Interviewer: The target is an NADH-dependent FMN reductase from Shouchella: MGKTVFIYGGNSKQSRLIGLWQKASSVFAEYGEKVETIFVHELPGNDLLAANPKSEAVQQAKQKVEQASTIVVFTPIYKASFSGILKTFLDLLPQKACSEKIVLPIAIGGTFGHLLAIDYALKPVLAALGATTILSGVFVLDQDVKQEESGTYVLMEQANERLEQQVRIAQKTAQSAFITN

The starting design is a 71-residue minibinder: GKSLNELLADDEDREEFREVFREIIERAQRGDPEARELAAEFLALMAAMEDDDEEQRRAARIYLRMKRALR

This is the structural model for those sequences.
């Protein structure tokens, strides 16, 4: 089975986006797969902004992307687009970083109208990175993610089921591609 | 009237939205002035939209106009 990496483009773990990340993680864990995550906001900010070629943290993150066969990208919608910090990390990846990989985009925002940001902002960048298998993606409304008293973020039932289904499609797609290699 | 989020409540509605928008963009690129106006109006609203119910309903009205324009 190929390797899966998550790229978390949120500015904080204290946000509704982490709930989508947690759900996706649990679906992979059900099938015995522990996924590595690149939390972009935890990378050295100066290294990202300067594109520092000597950054060990950034180089290690890039290696995780290189070694993966499946990439799941998480982003909030900011200003009708994916997050700026996600773009700073994606800009550092080599030209074919997503070649021959399965990519699943996952976004959260206030209006389903912004799901077009997946199609018209994020997918073109992924395609420029060589991705030819980019799944439709999942858009979840902010209002469909609730923070419980414990501090845990929980998806409302329909959003939870949609996200689970799309993650399973990514797994099945990756399994088919891995077997034929 | 309904908000955009209410119009796009299930997966089939969201897929239709993607298809409608794609066709409007294609017609706008071929010079259709109604398609150009609808695309520009919708994109401007999406760029400026906050979490505002009135703007969501306005977006819904533009989307319904797109659907009517496609026959």
């Amino acid at each position: 089975m190929g390797k899966t990496v998550f790229i978390y483009g949120g500015n904080s773990k204290q946000s509704r986006l982490i709930g989508l990340w947690q759900k996706a993680s649990s679906v992979f864990a059900e099938y015995g797969e522990k996924v590595e995550t690149i939390f972009v906001h935890e990378l050295p900010g100066n290294d990202l902004l300067a594109a520092n070629p000597k950054s060990e943290a950034v180089q290690q993150a890039k290696q995780k992307v290189e070694q993966a066969s499946t990439i799941v990208v998480f982003t909030p919608i900011y200003k009708a687009s994916f997050s700026g910090i996600l773009k700073t990390f994606l800009d550092l990846l080599p030209q074919k970083a997503c070649s021959e990989k399965i990519v699943l985009p996952i976004a959260i925002g206030g209006t389903f109208g912004h799901l077009l940001a997946i199609d018209y902002a994020l997918k073109p960048v992924l395609a420029a990175l060589g991705a030819t298998t980019i799944l439709s993606g999942v858009f979840v409304l902010d209002q469909d993610v609730k923070q419980e008293e414990s501090g845990t973020y929980v998806l409302m039932e329909q959003a939870n089921e949609r996200l689970e289904q799309q993650v399973r499609i990514a797994q099945k797609t990756a399994q088919s591609a891995f077997i034929t290699n | 009237g309904k908000s955009l989020n209410e119009l796009l409540a299930d997966d089939e509605d969201r897929e239709e939205f993607r298809e409608v928008f794609r066709e409007i963009i294609e017609r706008a690129q071929r010079g259709d002035p109604e398609a150009r106006e609808l695309a520009a109006e919708f994109l401007a609203l999406m760029a400026a939209m906050e979490d505002d119910d009135e703007e969501q309903r306005r977006a819904a009205r533009i989307y319904l106009r797109m659907k009517r324009a496609l026959r």

How does it sit?

Designer: Its first helix meets the target around Phe112, its second lies along Leu115, Leu116 and Tyr120, and its third reaches Gly113 and His114. Residues we number above 100 are the target's, and the rest are the binder's. Every structure and binding outcome here is computed, with nothing measured.

Interviewer: What happens with aspartate in place of Asn5 and serine in place of Arg14?

Designer: Asn5 hydrogen-bonds to the target's Thr111 and the backbone of Gly110 and Phe112, while Arg14 rests against Phe112, Leu115 and Arg162. The pair is predicted to diminish binding sharply, leaving no reliable pose. Aspartate cannot donate hydrogen bonds as an amide does, and serine lacks arginine's reach, so either could be responsible.

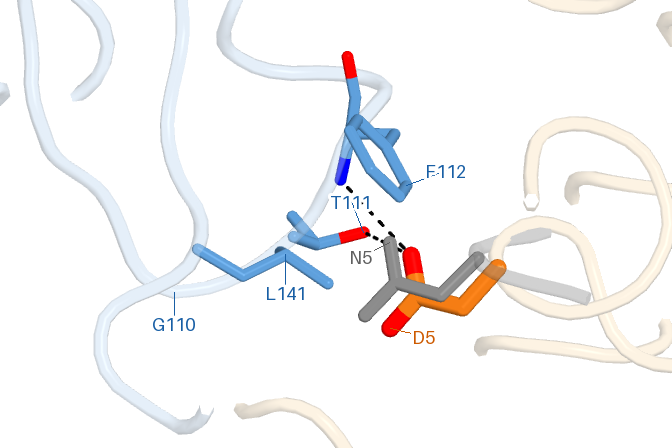
Aspartate in place of Asn5 near Gly110, Thr111 and Phe112, with the old side chain gray, the new one orange and target residues blue. These views use one predicted model apiece and draw its polar contacts as dashes; the text follows the consensus of the predictions, so the two can differ.

Interviewer: And phenylalanine in place of Leu8, with valine in place of Arg18?

Designer: Leu8 leans on the target's Phe112. Arg18 touches Leu115, forms a salt bridge with Asp119 and hydrogen-bonds to the Ser136 backbone. This trial is predicted to diminish binding greatly, and the binder's placement becomes uncertain. Valine can make neither polar link, and the new ring may fit poorly.

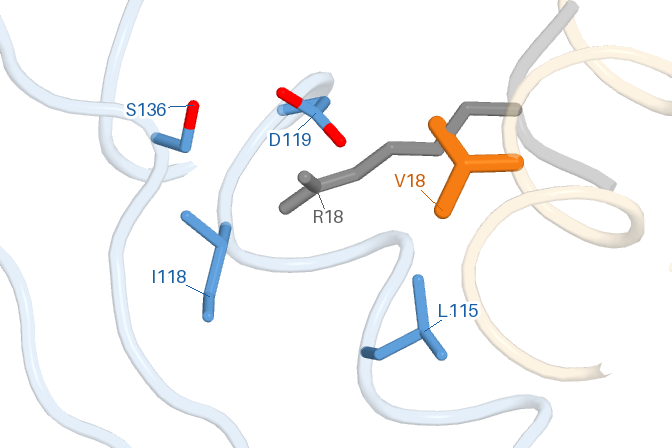
Valine in place of Arg18, with the target's Leu115, Asp119 and Ser136.

Interviewer: What about aspartate in place of Asn5 alongside alanine in place of Leu8?

Designer: Both original residues contact the target's Phe112. Changing them is predicted to diminish binding severely. No dependable pose emerges, perhaps because the first helix gives up hydrogen bonding and nonpolar cover together.

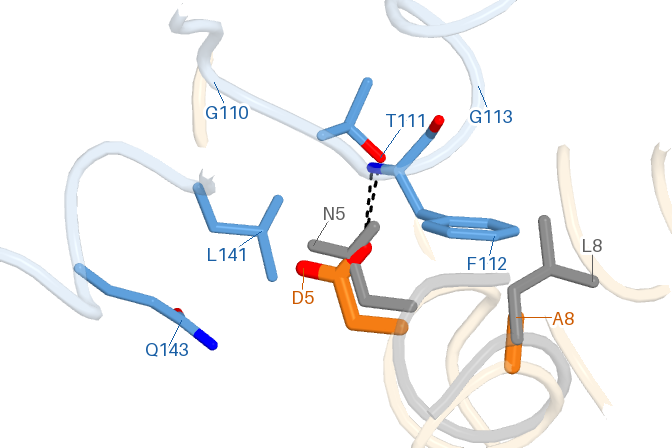
Aspartate in place of Asn5 and alanine in place of Leu8, around the target's Phe112.

Interviewer: Suppose we have valine in place of Leu8 and tryptophan in place of Arg14?

Designer: Those positions share the target's Phe112, and Arg14 also sits near Arg162's like charge. The combination is predicted to diminish binding steeply, with no trustworthy pose. Any relief from repulsion may be outweighed by valine's shorter reach or tryptophan's rigid bulk.

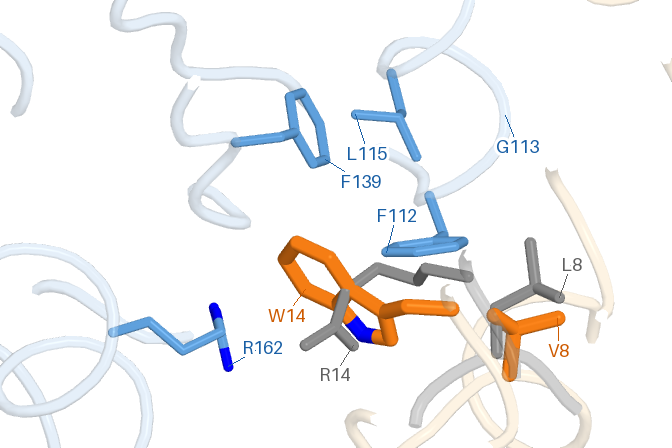
Valine in place of Leu8 and tryptophan in place of Arg14, near the target's Phe112, Leu115 and Arg162.

Interviewer: How about glutamate in place of Asp11 and lysine in place of Arg22?

Designer: Asp11 has a salt bridge to the target's Arg162, and Arg22 only grazes Tyr120. This pair is predicted to boost binding and becomes the running best. Glu11 keeps the bridge, and Lys22 remains peripheral. Arg14 no longer presses on Arg162, and Arg18 is clear of the positive Lys123 it used to approach. The longer acid may ease crowding among like charges, though neither mutation is isolated.

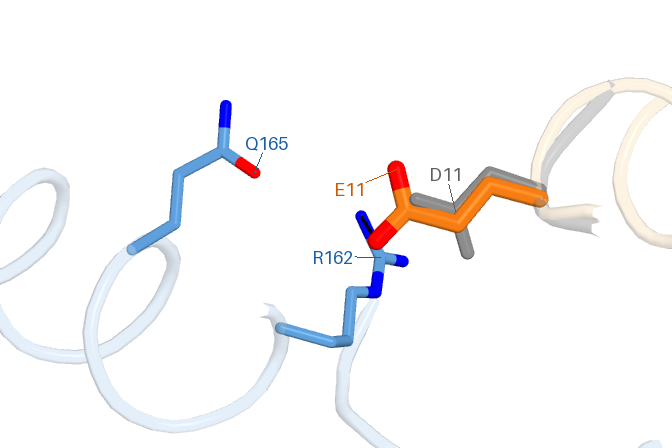
Glutamate in place of Asp11, with the target's Arg162 and Gln165.

Interviewer: On that design, what does methionine in place of Arg18 do, together with lysine in place of Gln56?

Designer: Arg18 still links to the target's Asp119 and Ser136, while Gln56 brushes Gly110 and Thr111. The mutations are predicted to diminish binding heavily. Met18 lies against Leu115, Leu116 and Asp119 without either polar link, Lys56 hardly reaches Gly110, and Glu11 loses its bridge to Arg162. Nonpolar contact seems a poor substitute for the missing charge pairs.

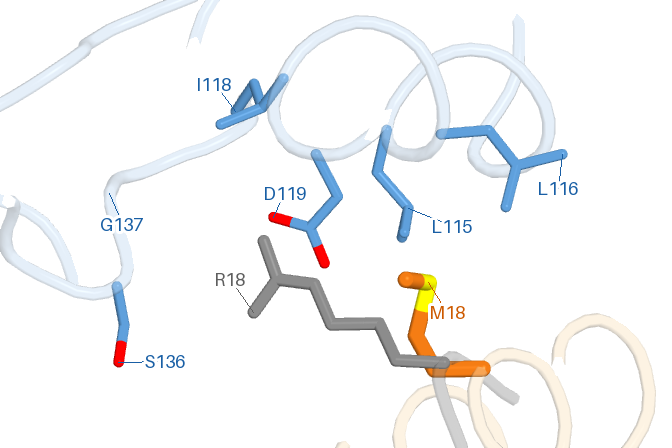
Methionine in place of Arg18, near the target's Leu115, Leu116, Asp119 and Ser136.

Interviewer: And asparagine in place of Asp51, with glutamate in place of Gln56?

Designer: Asp51, in a binder loop, rests on the target's Gly110, and Gln56 skims that residue and Thr111. Together the mutations are predicted to boost binding, so the running best now carries them along with Glu11 and Lys22. Asn51 stays on Gly110, Glu56 hydrogen-bonds to Thr111 while Asn5 lets go of it, and Met49 gains contact with His114. A carboxylate plausibly suits the threonine hydroxyl, but the credit belongs to the pair.

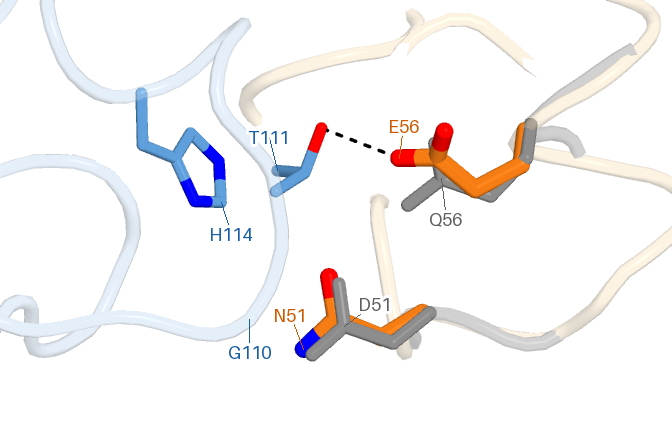
Asparagine in place of Asp51 and glutamate in place of Gln56, with the target's Gly110, Thr111 and His114.

Interviewer: What follows from serine in place of Asp10 and lysine in place of Arg18?

Designer: Asp10 has no lasting target contact, and Arg18 holds Asp119 and Ser136, with Lys123 nearby again. The trial is predicted to diminish binding. Ser10 also stays off the target, while Lys18 retains only Leu115. Charge alone appears insufficient, perhaps because arginine's broad guanidinium group can reach both polar partners at once.

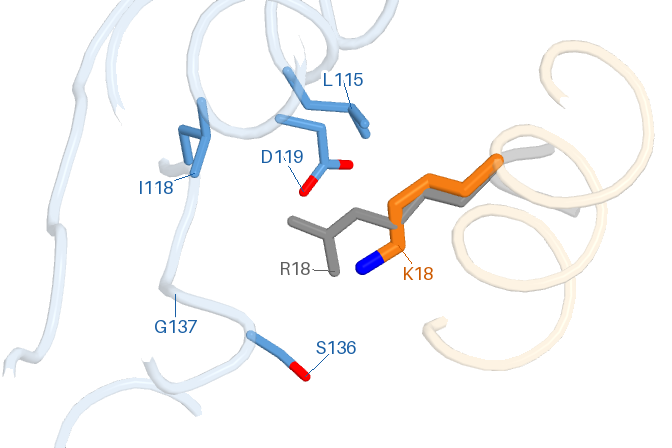
Lysine in place of Arg18, beside the target's Leu115, Asp119 and Ser136.

Interviewer: Take tyrosine in place of Phe21 and leucine in place of Ile25.

Designer: Phe21 sits against the target's Leu116 and Tyr120, and Ile25 makes no consistent contact. These mutations are predicted to leave binding about the same, so neither is kept. Tyr21 preserves the ring's contacts and Leu25 reaches Tyr120, an addition that apparently counts for little.

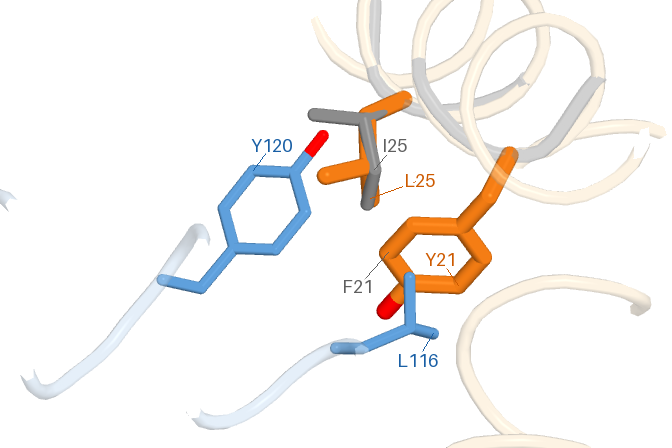
Tyrosine in place of Phe21 and leucine in place of Ile25, with the target's Leu116 and Tyr120.

Interviewer: What about tyrosine in place of Phe17 and leucine in place of Met46?

Designer: Phe17 covers the target's Gly113, Leu115 and Leu116. Met46 touches Gly113 and His114, and its backbone hydrogen-bonds to His114. Predicted binding is essentially unchanged, and the running best stands. Both replacements retain those contacts, and Tyr17 adds a hydrogen bond to the Gly113 backbone. That gain may be offset as Asn5 stops resting on Phe112 and Met49 leaves His114.

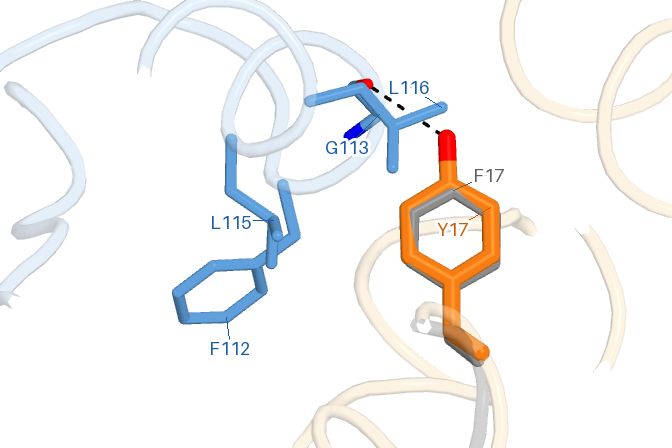
Tyrosine in place of Phe17, near the target's Gly113, Leu115 and Leu116.

Interviewer: And alanine in place of Leu8, plus leucine in place of Phe42?

Designer: Leu8 contacts the target's Phe112, and Phe42 contacts Leu116. Shrinking both is predicted to diminish binding drastically. The binder finds no convincing position, possibly because both hydrophobic patches lose cover.

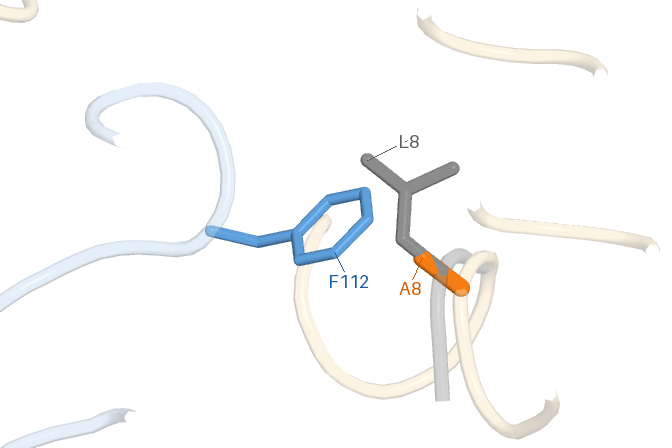
Alanine in place of Leu8, with the target's Phe112.

Interviewer: How does glutamine in place of Glu15 fare with methionine in place of Phe17?

Designer: Glu15 only just meets the target's Ser136, whereas Phe17 spans Gly113, Leu115 and Leu116. This pairing is predicted to diminish binding. Gln15 grazes Arg162, Met17 keeps only Leu116, and Met49 slips off His114. A flat ring probably fills the space over the glycine better than a flexible chain.

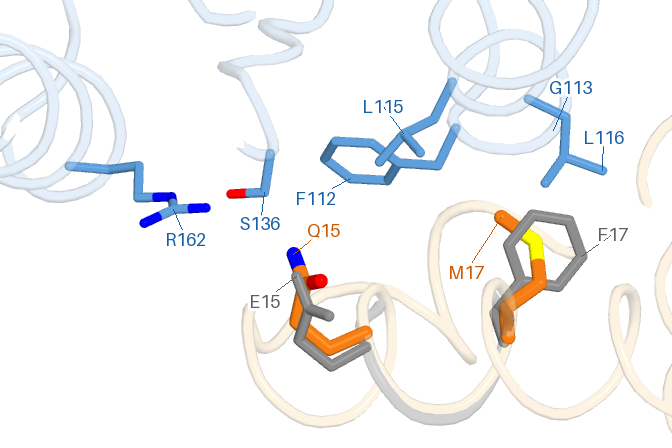
Glutamine in place of Glu15 and methionine in place of Phe17, with target residues including Gly113, Leu116 and Ser136.

Interviewer: What of valine in place of Leu8 and leucine in place of Phe21?

Designer: Leu8 meets the target's Phe112, and Phe21 meets Leu116 and Tyr120. The result is predicted to diminish binding by a wide margin. Val8 still touches Phe112, but Leu21 loses Tyr120. Despite some new contacts elsewhere, Arg14 leaves Leu115 and Phe17 leaves Leu116, suggesting that the smaller side chains let the helices shift unfavorably.

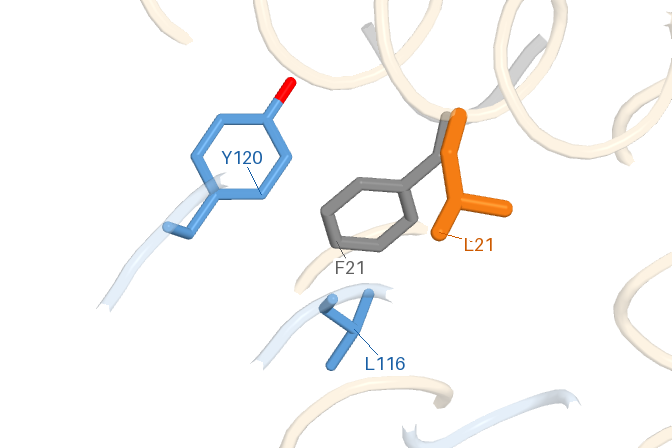
Leucine in place of Phe21, with the target's Leu116 and Tyr120.

Interviewer: And tyrosine in place of Phe17, this time with serine in place of Arg18?

Designer: Phe17 lies over the target's Gly113, Leu115 and Leu116, and Arg18 joins Asp119 to Ser136. These changes are predicted to diminish binding. Tyr17 again bonds to Gly113, but Ser18 scarcely reaches Leu115 or Asp119. Since Tyr17 is tolerated alongside Leu46, losing the arginine is the likelier cause.

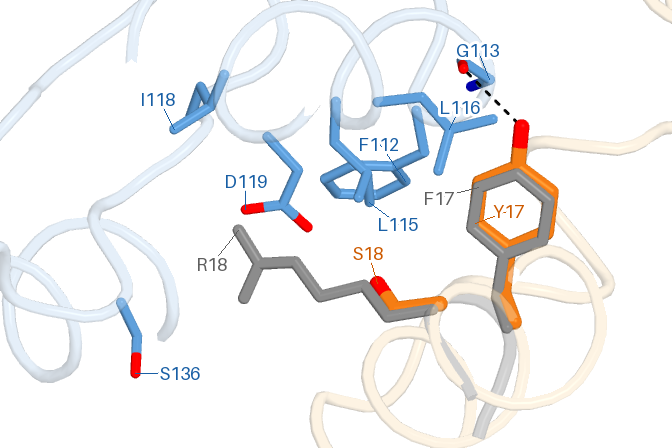
Tyrosine in place of Phe17 and serine in place of Arg18, near the target's Gly113, Leu115 and Asp119.

Interviewer: What happens with alanine in place of Leu8 and tyrosine in place of Phe21?

Designer: The leucine rests on the target's Phe112, the phenylalanine on Leu116 and Tyr120. This trial is predicted to diminish binding strongly, and no credible pose remains. Tyr21 is tolerated alongside Leu25, so suspicion falls on alanine being too short to cover Phe112.

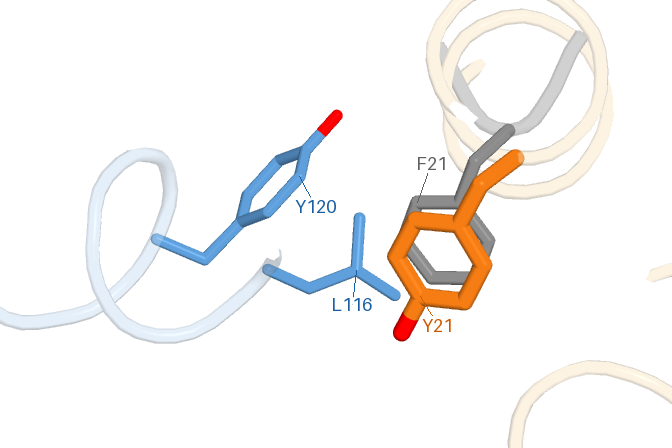
Tyrosine in place of Phe21, beside the target's Leu116 and Tyr120.

Interviewer: Which design is best overall?

Designer: The one carrying Glu11, Lys22, Asn51 and Glu56. It is predicted to bind far better than the start, with a confidently modelled interface. Its sequence is: GKSLNELLADEEDREEFREVFKEIIERAQRGDPEARELAAEFLALMAAMENDDEEERRAARIYLRMKRALR

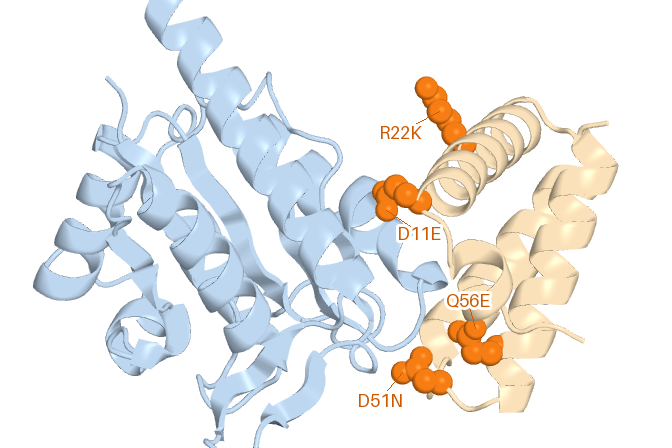
The final complex, with the target pale blue, the binder pale orange and side chains that differ from the start as orange spheres.

Interviewer: So what does this target want from a binder?

Designer: The predictions favor hydrophobic cover for its Phe112, Leu115, Leu116 and Tyr120, supplied by leucine at binder position 8 and aromatic rings at 17 and 21, supported by Phe42 and Arg14's long side chain. Around that core, they favor arginine at 18 for Asp119 and Ser136, an amide at 5 for the target's backbone, glutamate at 11 for Arg162, and Asn51 with Glu56 beside Gly110 and Thr111.

They argue against shrinking the core side chains or replacing Arg18, even with lysine. Aspartate at 5 and changes at 14 also look risky, and every trial altering Leu8 is predicted to bind far worse. Because the mutations all come in pairs, each single-position preference remains an inference.